# A nanobody against a PilT protein-like protein

The target, a PilT protein-like protein from Pseudomonadota: MIVLDTNLLLRYLLNDDVGQARRVARLLETSSQITVTPTIVLELVWVLECSDCSRAEIAVALRHVLGLPNMRLPNEAALYRAVQWFERGLDFADALHLGLSPATATLMSFDKDFASKAKRAEAFPMVALCPAR

The starting nanobody (both chains are numbered sequentially, without an antibody scheme): QVQLQESGGGLVQPGGSLRLSCAASGSSVSNLITGWYRQDPGKGRELVALILATGVALYAGSVKGRFTISRDNAKNTVYLEMSSLKPEDTAVYYCNARRVRGDFSARRFWGQGTQVTVSS

Predicted starting complex, target first:
Amino acid sequence: MIVLDTNLLLRYLLNDDVGQARRVARLLETSSQITVTPTIVLELVWVLECSDCSRAEIAVALRHVLGLPNMRLPNEAALYRAVQWFERGLDFADALHLGLSPATATLMSFDKDFASKAKRAEAFPMVALCPAR
Amino acid sequence: QVQLQESGGGLVQPGGSLRLSCAASGSSVSNLITGWYRQDPGKGRELVALILATGVALYAGSVKGRFTISRDNAKNTVYLEMSSLKPEDTAVYYCNARRVRGDFSARRFWGQGTQVTVSS
């Protein structure tokens, strides 16, 4: 089992060196089991956003990475929900917070934009604003 | 300086096929992330497909299984093969490229667009 660091994923996706990108592709093809942690996925999205990648470009890249052969994801359902809600306009960090939250919970926040975007994305659990008293 | 020129658009009946071409100059397509976007009048551009510098093809869900992106390094050209065309595929199709650099700089280059019309 190998864990793919953010740097490996970035070289593979953005390919600033054809030789390095081919080395990563070969590693992915020859490895029996590969994984990424939710925090690696979060970091990947953040770097792609800083690299002027659009929401749509990031989403197709994420679905490609999460769907790689021999990819084993302990948080698979949470990660795919986060990608789906991100596609629907939720910030990825917020989508991941919800995806990793128990489905029966309520996520309490001061962030009105988070609550509003989560409702529009039909995300769960519900995001509620912290009460005044 | 990367320059992109699209061709291959036109009028086609539902269920038909077209091949769009994007000829690049100023850089090899093997050093670019290249893609196709489409735009309805009055709307933003929608991602259709990407081809990574490694040759890996990525697709938006609405076209997966019907469209194929490919490239020919010898002709320095990227293609979009469109099949099972629907009226909702009617749009101006734009080729886009970005140079890949180790600093993650995101300079994008756009073509002028080619019209695809799917109508009976």

All structures here are predictions, and each effect on binding was computed from the modelled interface rather than measured.

## The CDR2 and CDR1 loops

The first variant changed Leu58 to Phe in the binder's CDR2, and it was predicted to bind far worse than the starting design, which served as the template. Leu58 had rested against target Val60 and His64, but with Phe the model could not place the nanobody reliably. Both side chains are hydrophobic, so the likely problem was shape: a broad, rigid ring may not fit where leucine did.

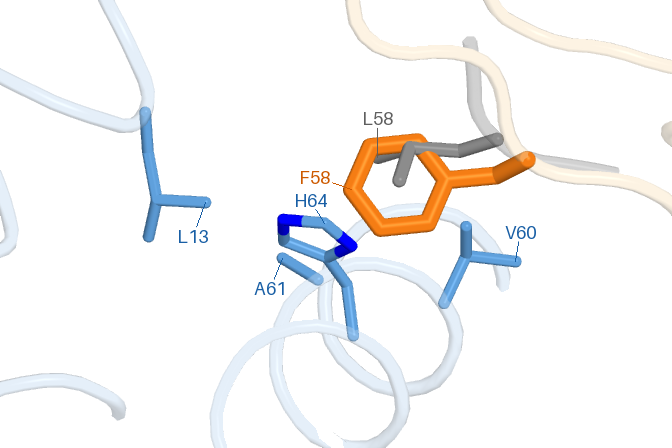
Leu58 to Phe beside target Leu13, Val60, Ala61 and His64, with the old side chain gray, the new one orange and target residues blue. Dashes in these pictures mark polar contacts in a single prediction; the text counts only contacts that most of the models share.

Changing Ser30 to Glu, in CDR1, left predicted binding about the same. Ser30 had no consistent contact with the target, and Glu only grazed target Asn15 and Val18. The new charge probably stayed mostly in solvent. The template kept Ser.

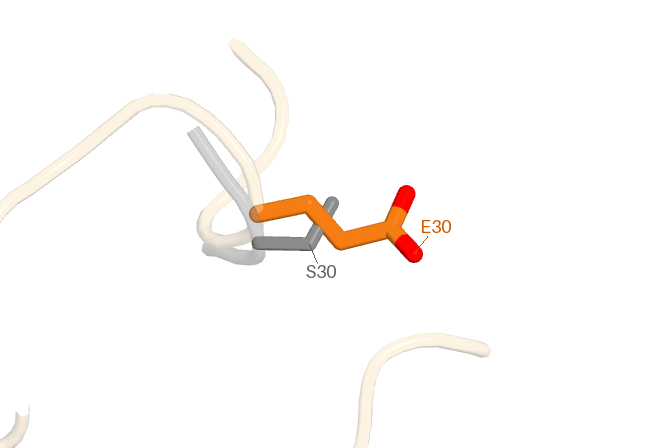
Ser30 to Glu, with no target residue near enough to be drawn.

## The surface around target Glu57 and Val60

A variant combining Leu50 to His with Tyr59 to Asp, both in CDR2, was far less likely to bind, by the model. Leu50 had packed against target Glu57, while Tyr59 only brushed target Val60. No dependable complex emerged. Losing leucine's nonpolar packing or adding an acid to this face could each have hurt, and the pair did not separate them.

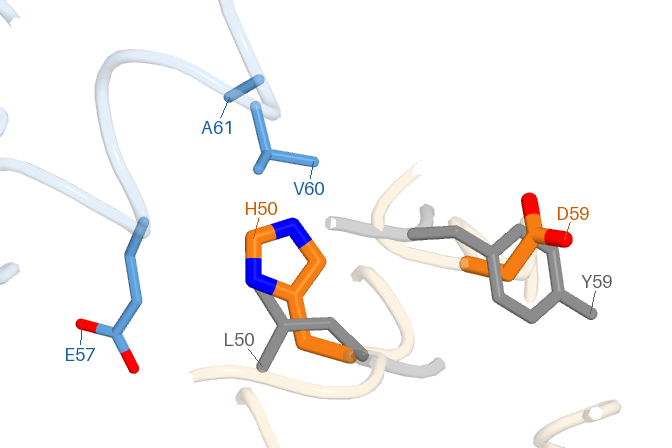
Leu50 to His and Tyr59 to Asp, with target Glu57, Val60 and Ala61.

Next came Tyr59 to Asn together with Val100 to Ile in CDR3, and predicted binding was much weaker. Besides the light touch of Tyr59 on target Val60, the template had Val100 lying against target Asn15 and Asp16. The variant's position on the target was uncertain. Ile adds just one carbon, whereas Asn gives up a whole ring, but neither change could be blamed individually.

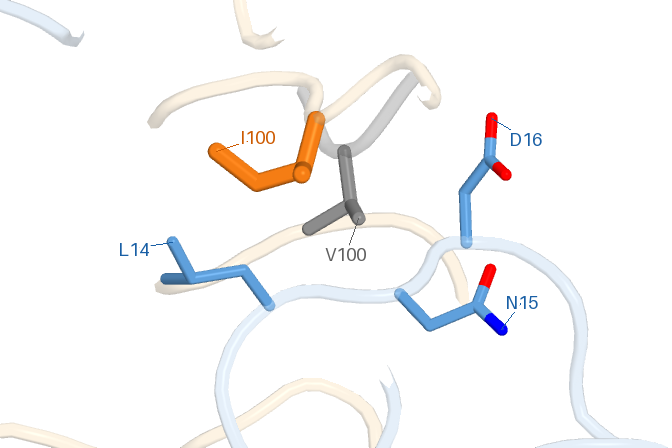
Val100 to Ile, with target Leu14, Asn15 and Asp16.

Leu50 to Asp, made alone, was expected to hurt. It put a short acid where leucine had met target Glu57, and the model no longer settled on a binding arrangement. Lost nonpolar surface and repulsion between two carboxylates are both plausible reasons. Leu50 stayed.

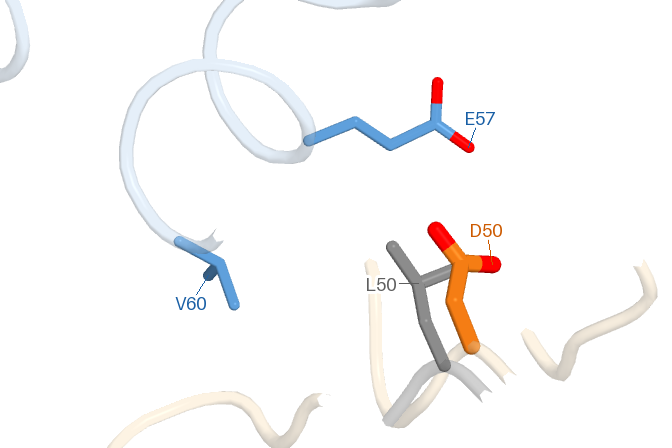
Leu50 to Asp, with target Glu57 and Val60.

## Target Ser51 and the patch at Leu13 and Leu14

With Ala106 to Arg in CDR3, the nanobody was predicted to bind worse. Ala106 had only just reached target Ser51 and Asp52. An arginine might in principle pair with that aspartate, but the model found no convincing complex. A long, charged side chain may be hard to accommodate here, close in sequence to the binder's Arg107 and Arg108.

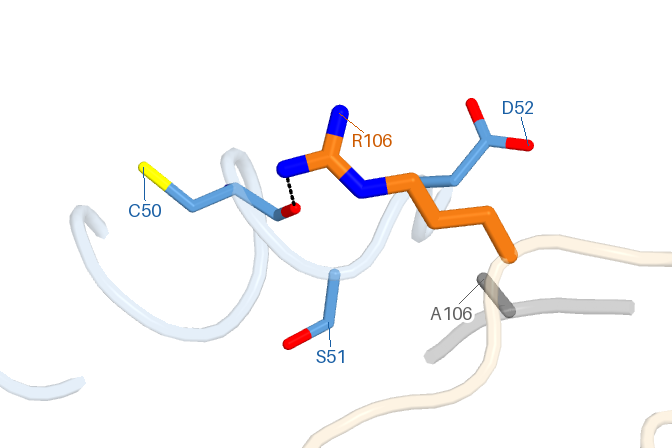
Ala106 to Arg, with target Cys50, Ser51 and Asp52.

Predicted binding became far weaker after the change of Arg98 to Gly, also in CDR3. Arg98 had donated a hydrogen bond to the backbone of target Ser51, and the variant could not be positioned with confidence. Glycine removes the whole side chain and frees the backbone, so the cause could have been an empty space or a looser loop as much as the missing bond.

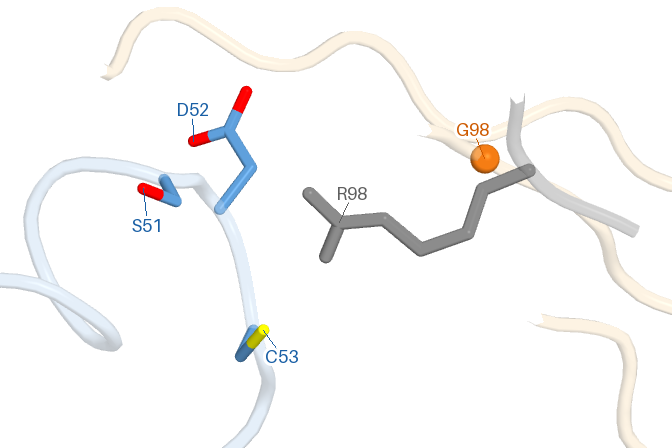
Arg98 to Gly, with target Ser51, Asp52 and Cys53.

Two CDR2 changes, Leu52 to Met and Tyr59 to Trp, together made binding less likely in the model. Leu52 had packed on target Leu13, and Tyr59 lay at the margin near target Val60. The resulting complex was too uncertain to interpret. Both changes kept the general chemistry, which suggests that shape mattered at one position or both.

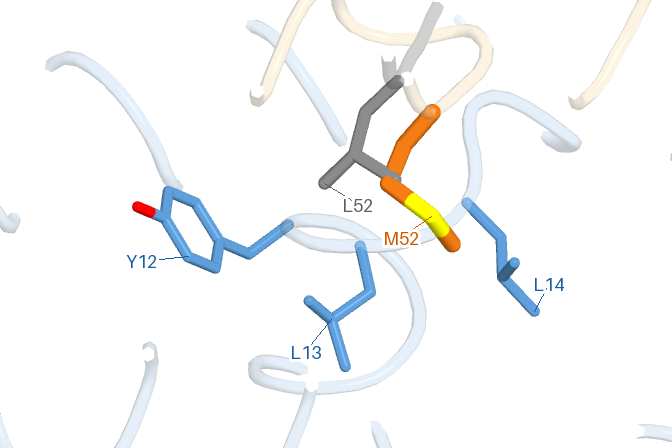
Leu52 to Met, with target Tyr12, Leu13 and Leu14.

The variant with Arg98 to Met was predicted to bind far better. Met gave up arginine's hydrogen bond to the backbone of target Ser51 and made only light contact with target Leu14, Ser51 and Cys53. Elsewhere in the binder, Phe104 gained a backbone hydrogen bond to target Ser51, framework Tyr37 gained packing against target Glu57, and Val100 lost its packing on target Asn15 and Asp16.

The arginine's bond was therefore dispensable in the model. Read alongside the glycine result, this suggests that position 98 needed bulk, and that an uncharged side chain let the surrounding interface settle better. This variant became the template.

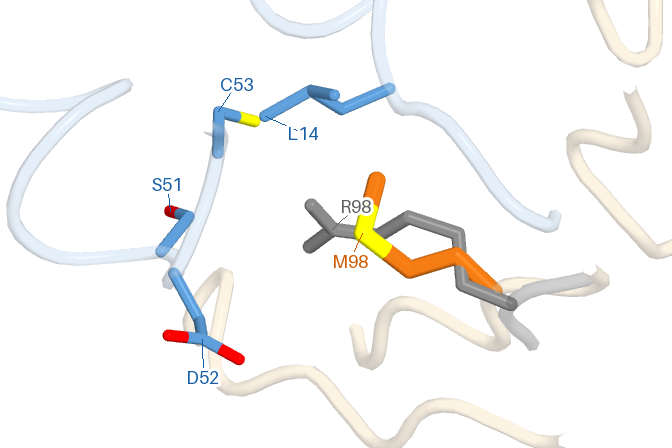
Arg98 to Met, with target Leu14, Ser51, Asp52 and Cys53.

Phe104 to Leu, in CDR3, made no real difference to predicted binding. The ring had packed against target Leu10, Arg11 and Leu14. Leu lost that packing but kept the backbone hydrogen bond to target Ser51, which needs no particular side chain. The contacts do not explain why the loss cost so little. Phe104 was retained.

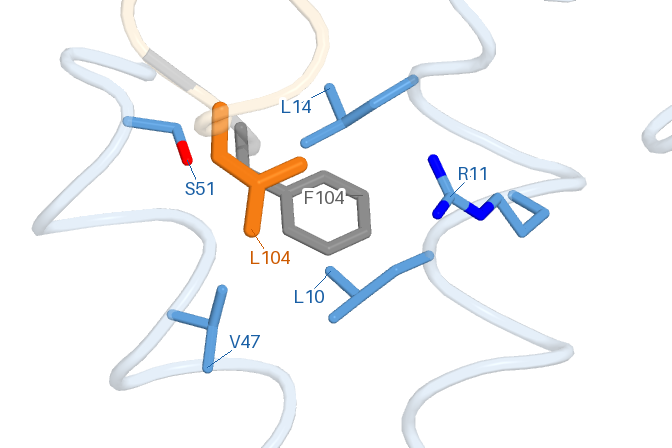
Phe104 to Leu, with target Leu10, Arg11, Leu14, Val47 and Ser51.

## The region of target Arg11 to Ala21

Ala53 to Thr and Thr54 to Ile, made together in CDR2, were expected to help. Ala53 had scarcely touched target Asn15, whereas Thr used its hydroxyl to hydrogen bond with that residue's backbone. At position 54, Thr had packed on target Ala21, and the larger, nonpolar Ile reached target Tyr12 as well. Each new side chain seemed suited to its neighbours, though their contributions could not be separated. Both entered the template.

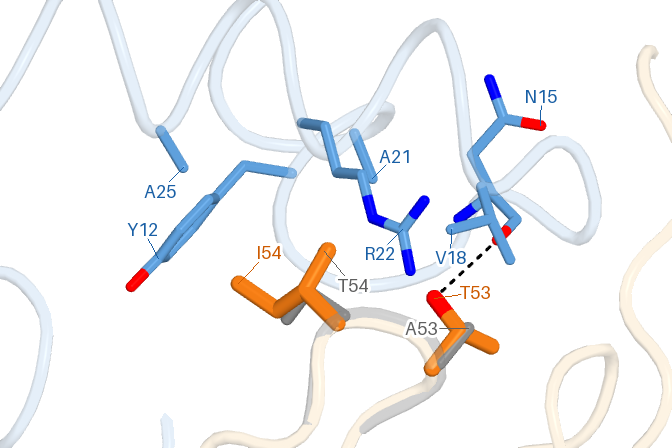
Ala53 to Thr and Thr54 to Ile, with target Tyr12, Asn15, Val18, Ala21, Arg22 and Ala25.

Pairing Tyr59 to Trp with Gly102 to Ser in CDR3 gave weaker predicted binding. Trp, like Tyr, only skimmed target Val60, and Ser kept glycine's backbone hydrogen bond to target Arg11. The binder's Val56, however, lost its packing on target His64. The bigger ring may have shifted CDR2, or serine may have constrained CDR3. Neither change was kept.

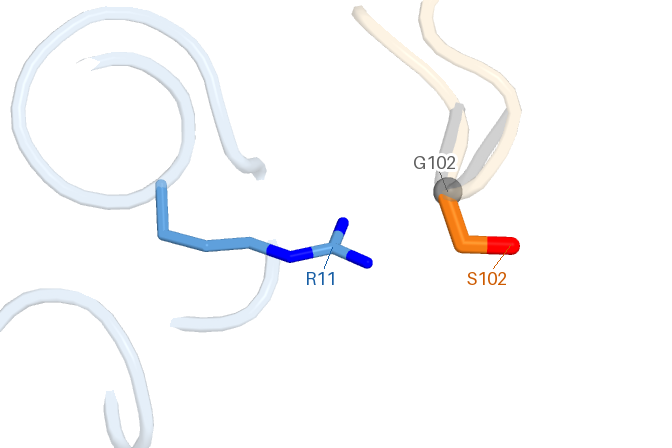
Gly102 to Ser, with target Arg11.

## The contacts of CDR2 and CDR3

By the model, a variant with Leu50 to Ile and Leu58 to Lys was much less likely to bind. The two leucines had covered target Glu57, Val60 and His64, and without them no reliable arrangement was found. Lys brought a charge to the nonpolar Val60 contact, and Ile moved a branch closer to the backbone. Either could have disturbed the fit.

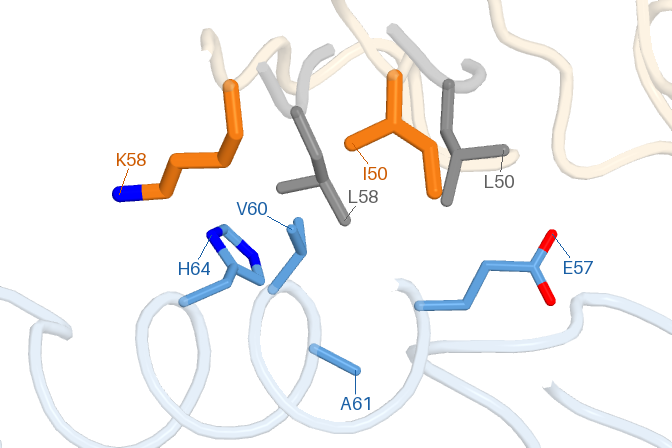
Leu50 to Ile and Leu58 to Lys, with target Glu57, Val60, Ala61 and His64.

Changing Ala106 to Ile strengthened predicted binding. Where Ala had made only slight contact with target Ser51, Ile packed against it, although the binder's Leu50 lost its packing on target Glu57. Since Arg had been unfavorable here in an earlier template, the site appeared to suit moderate, nonpolar bulk rather than length and charge. Ile106 was carried into the template.

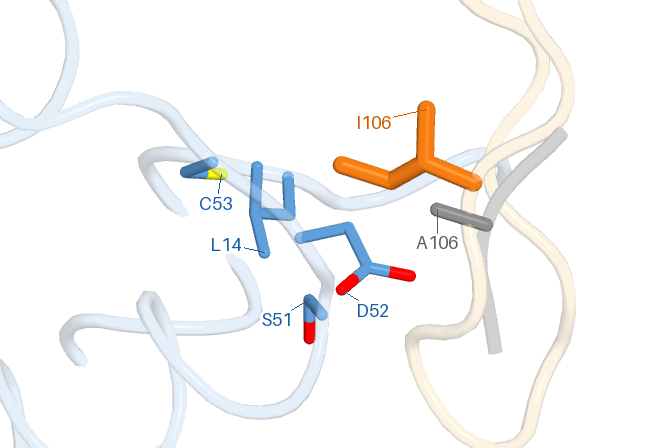
Ala106 to Ile, with target Leu14, Ser51, Asp52 and Cys53.

The change of Leu52 to Glu was expected to hurt badly. Leu52 had formed a hydrophobic contact with target Leu13, and with Glu the model lost confidence in the complex. A carboxylate pressed against leucine would shed water without gaining a polar partner, a likely explanation for the result. The template kept Leu52.

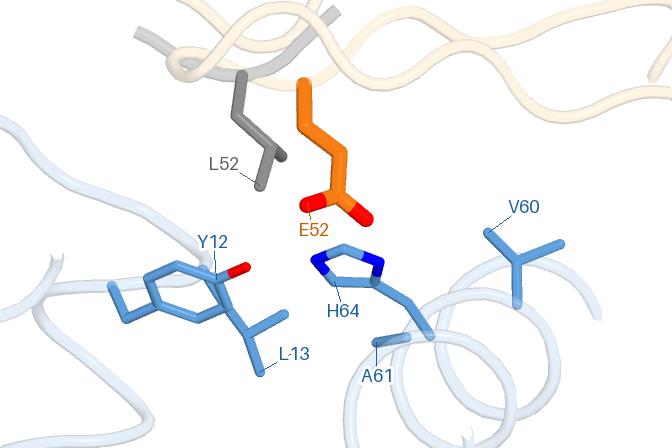
Leu52 to Glu, with target Tyr12, Leu13, Val60, Ala61 and His64.

With Val56 to Gln in CDR2, the nanobody was predicted to bind about as well as the template. Both side chains packed on target His64, suggesting that this contact could accept a longer, polar residue. Val56 remained.

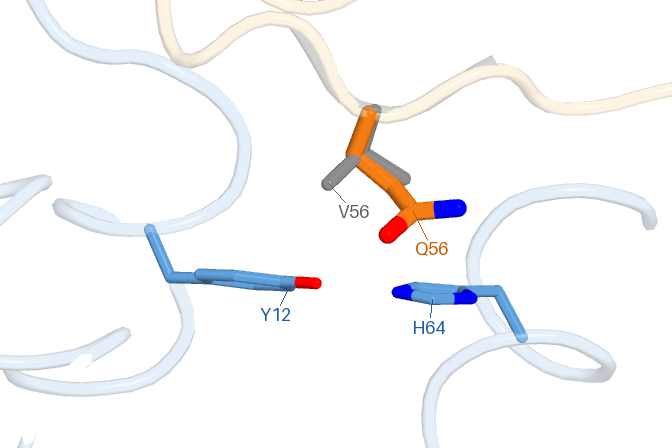
Val56 to Gln, with target Tyr12 and His64.

## What the target asks of a binder

The best design carried Ala53 to Thr, Thr54 to Ile, Arg98 to Met and Ala106 to Ile. It was predicted to bind far better than the starting nanobody, with a confidently modelled interface.

Its sequence: QVQLQESGGGLVQPGGSLRLSCAASGSSVSNLITGWYRQDPGKGRELVALILTIGVALYAGSVKGRFTISRDNAKNTVYLEMSSLKPEDTAVYYCNAMRVRGDFSIRRFWGQGTQVTVSS

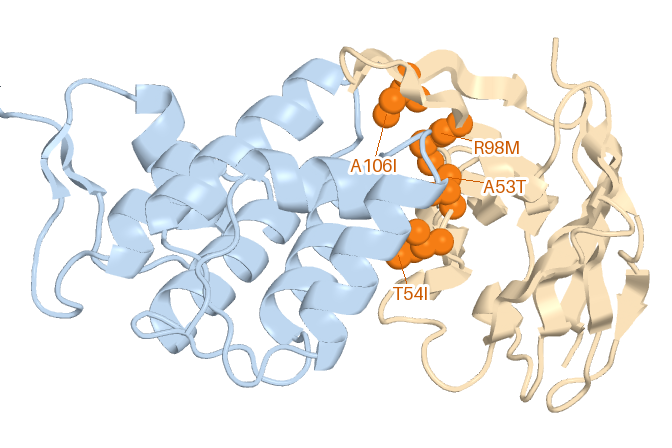
The final complex, with the target pale blue, the binder pale orange and the side chains that differ from the start as orange spheres.

The predictions favored a largely nonpolar binding face. In the final model, binder Ile33, Val100 and Phe104 met target Leu14, Leu52 met target Leu13, and Leu58 covered target Val60 and His64. Framework Leu47 lay against target Ala56, Glu57 and Val60. Polar contacts supplemented this packing: binder Tyr37 hydrogen bonded to target Glu57, Arg108 formed a salt bridge with it and bonded to the backbone of target Asp52, and the Phe104 backbone bonded to target Ser51. Ile33, Tyr37, Leu47 and Arg108 were never varied, so their importance rests on modelled contacts alone.

Near target Ser51, the predictions preferred medium-sized, uncharged side chains, namely Met at binder position 98 and Ile at 106. Near target Tyr12, Asn15 and Ala21, they preferred Thr53 and Ile54 as a pair. They also supported keeping leucine at 50, 52 and 58, while Glu30, Gln56 and Leu104 were tolerated without gain.

The model disfavored acids at binder positions 50 and 52, Phe at 58, Gly at 98 and Arg at 106. Every variant that replaced Tyr59 was also predicted to bind worse, but each carried a second change, so keeping that tyrosine is only a precaution.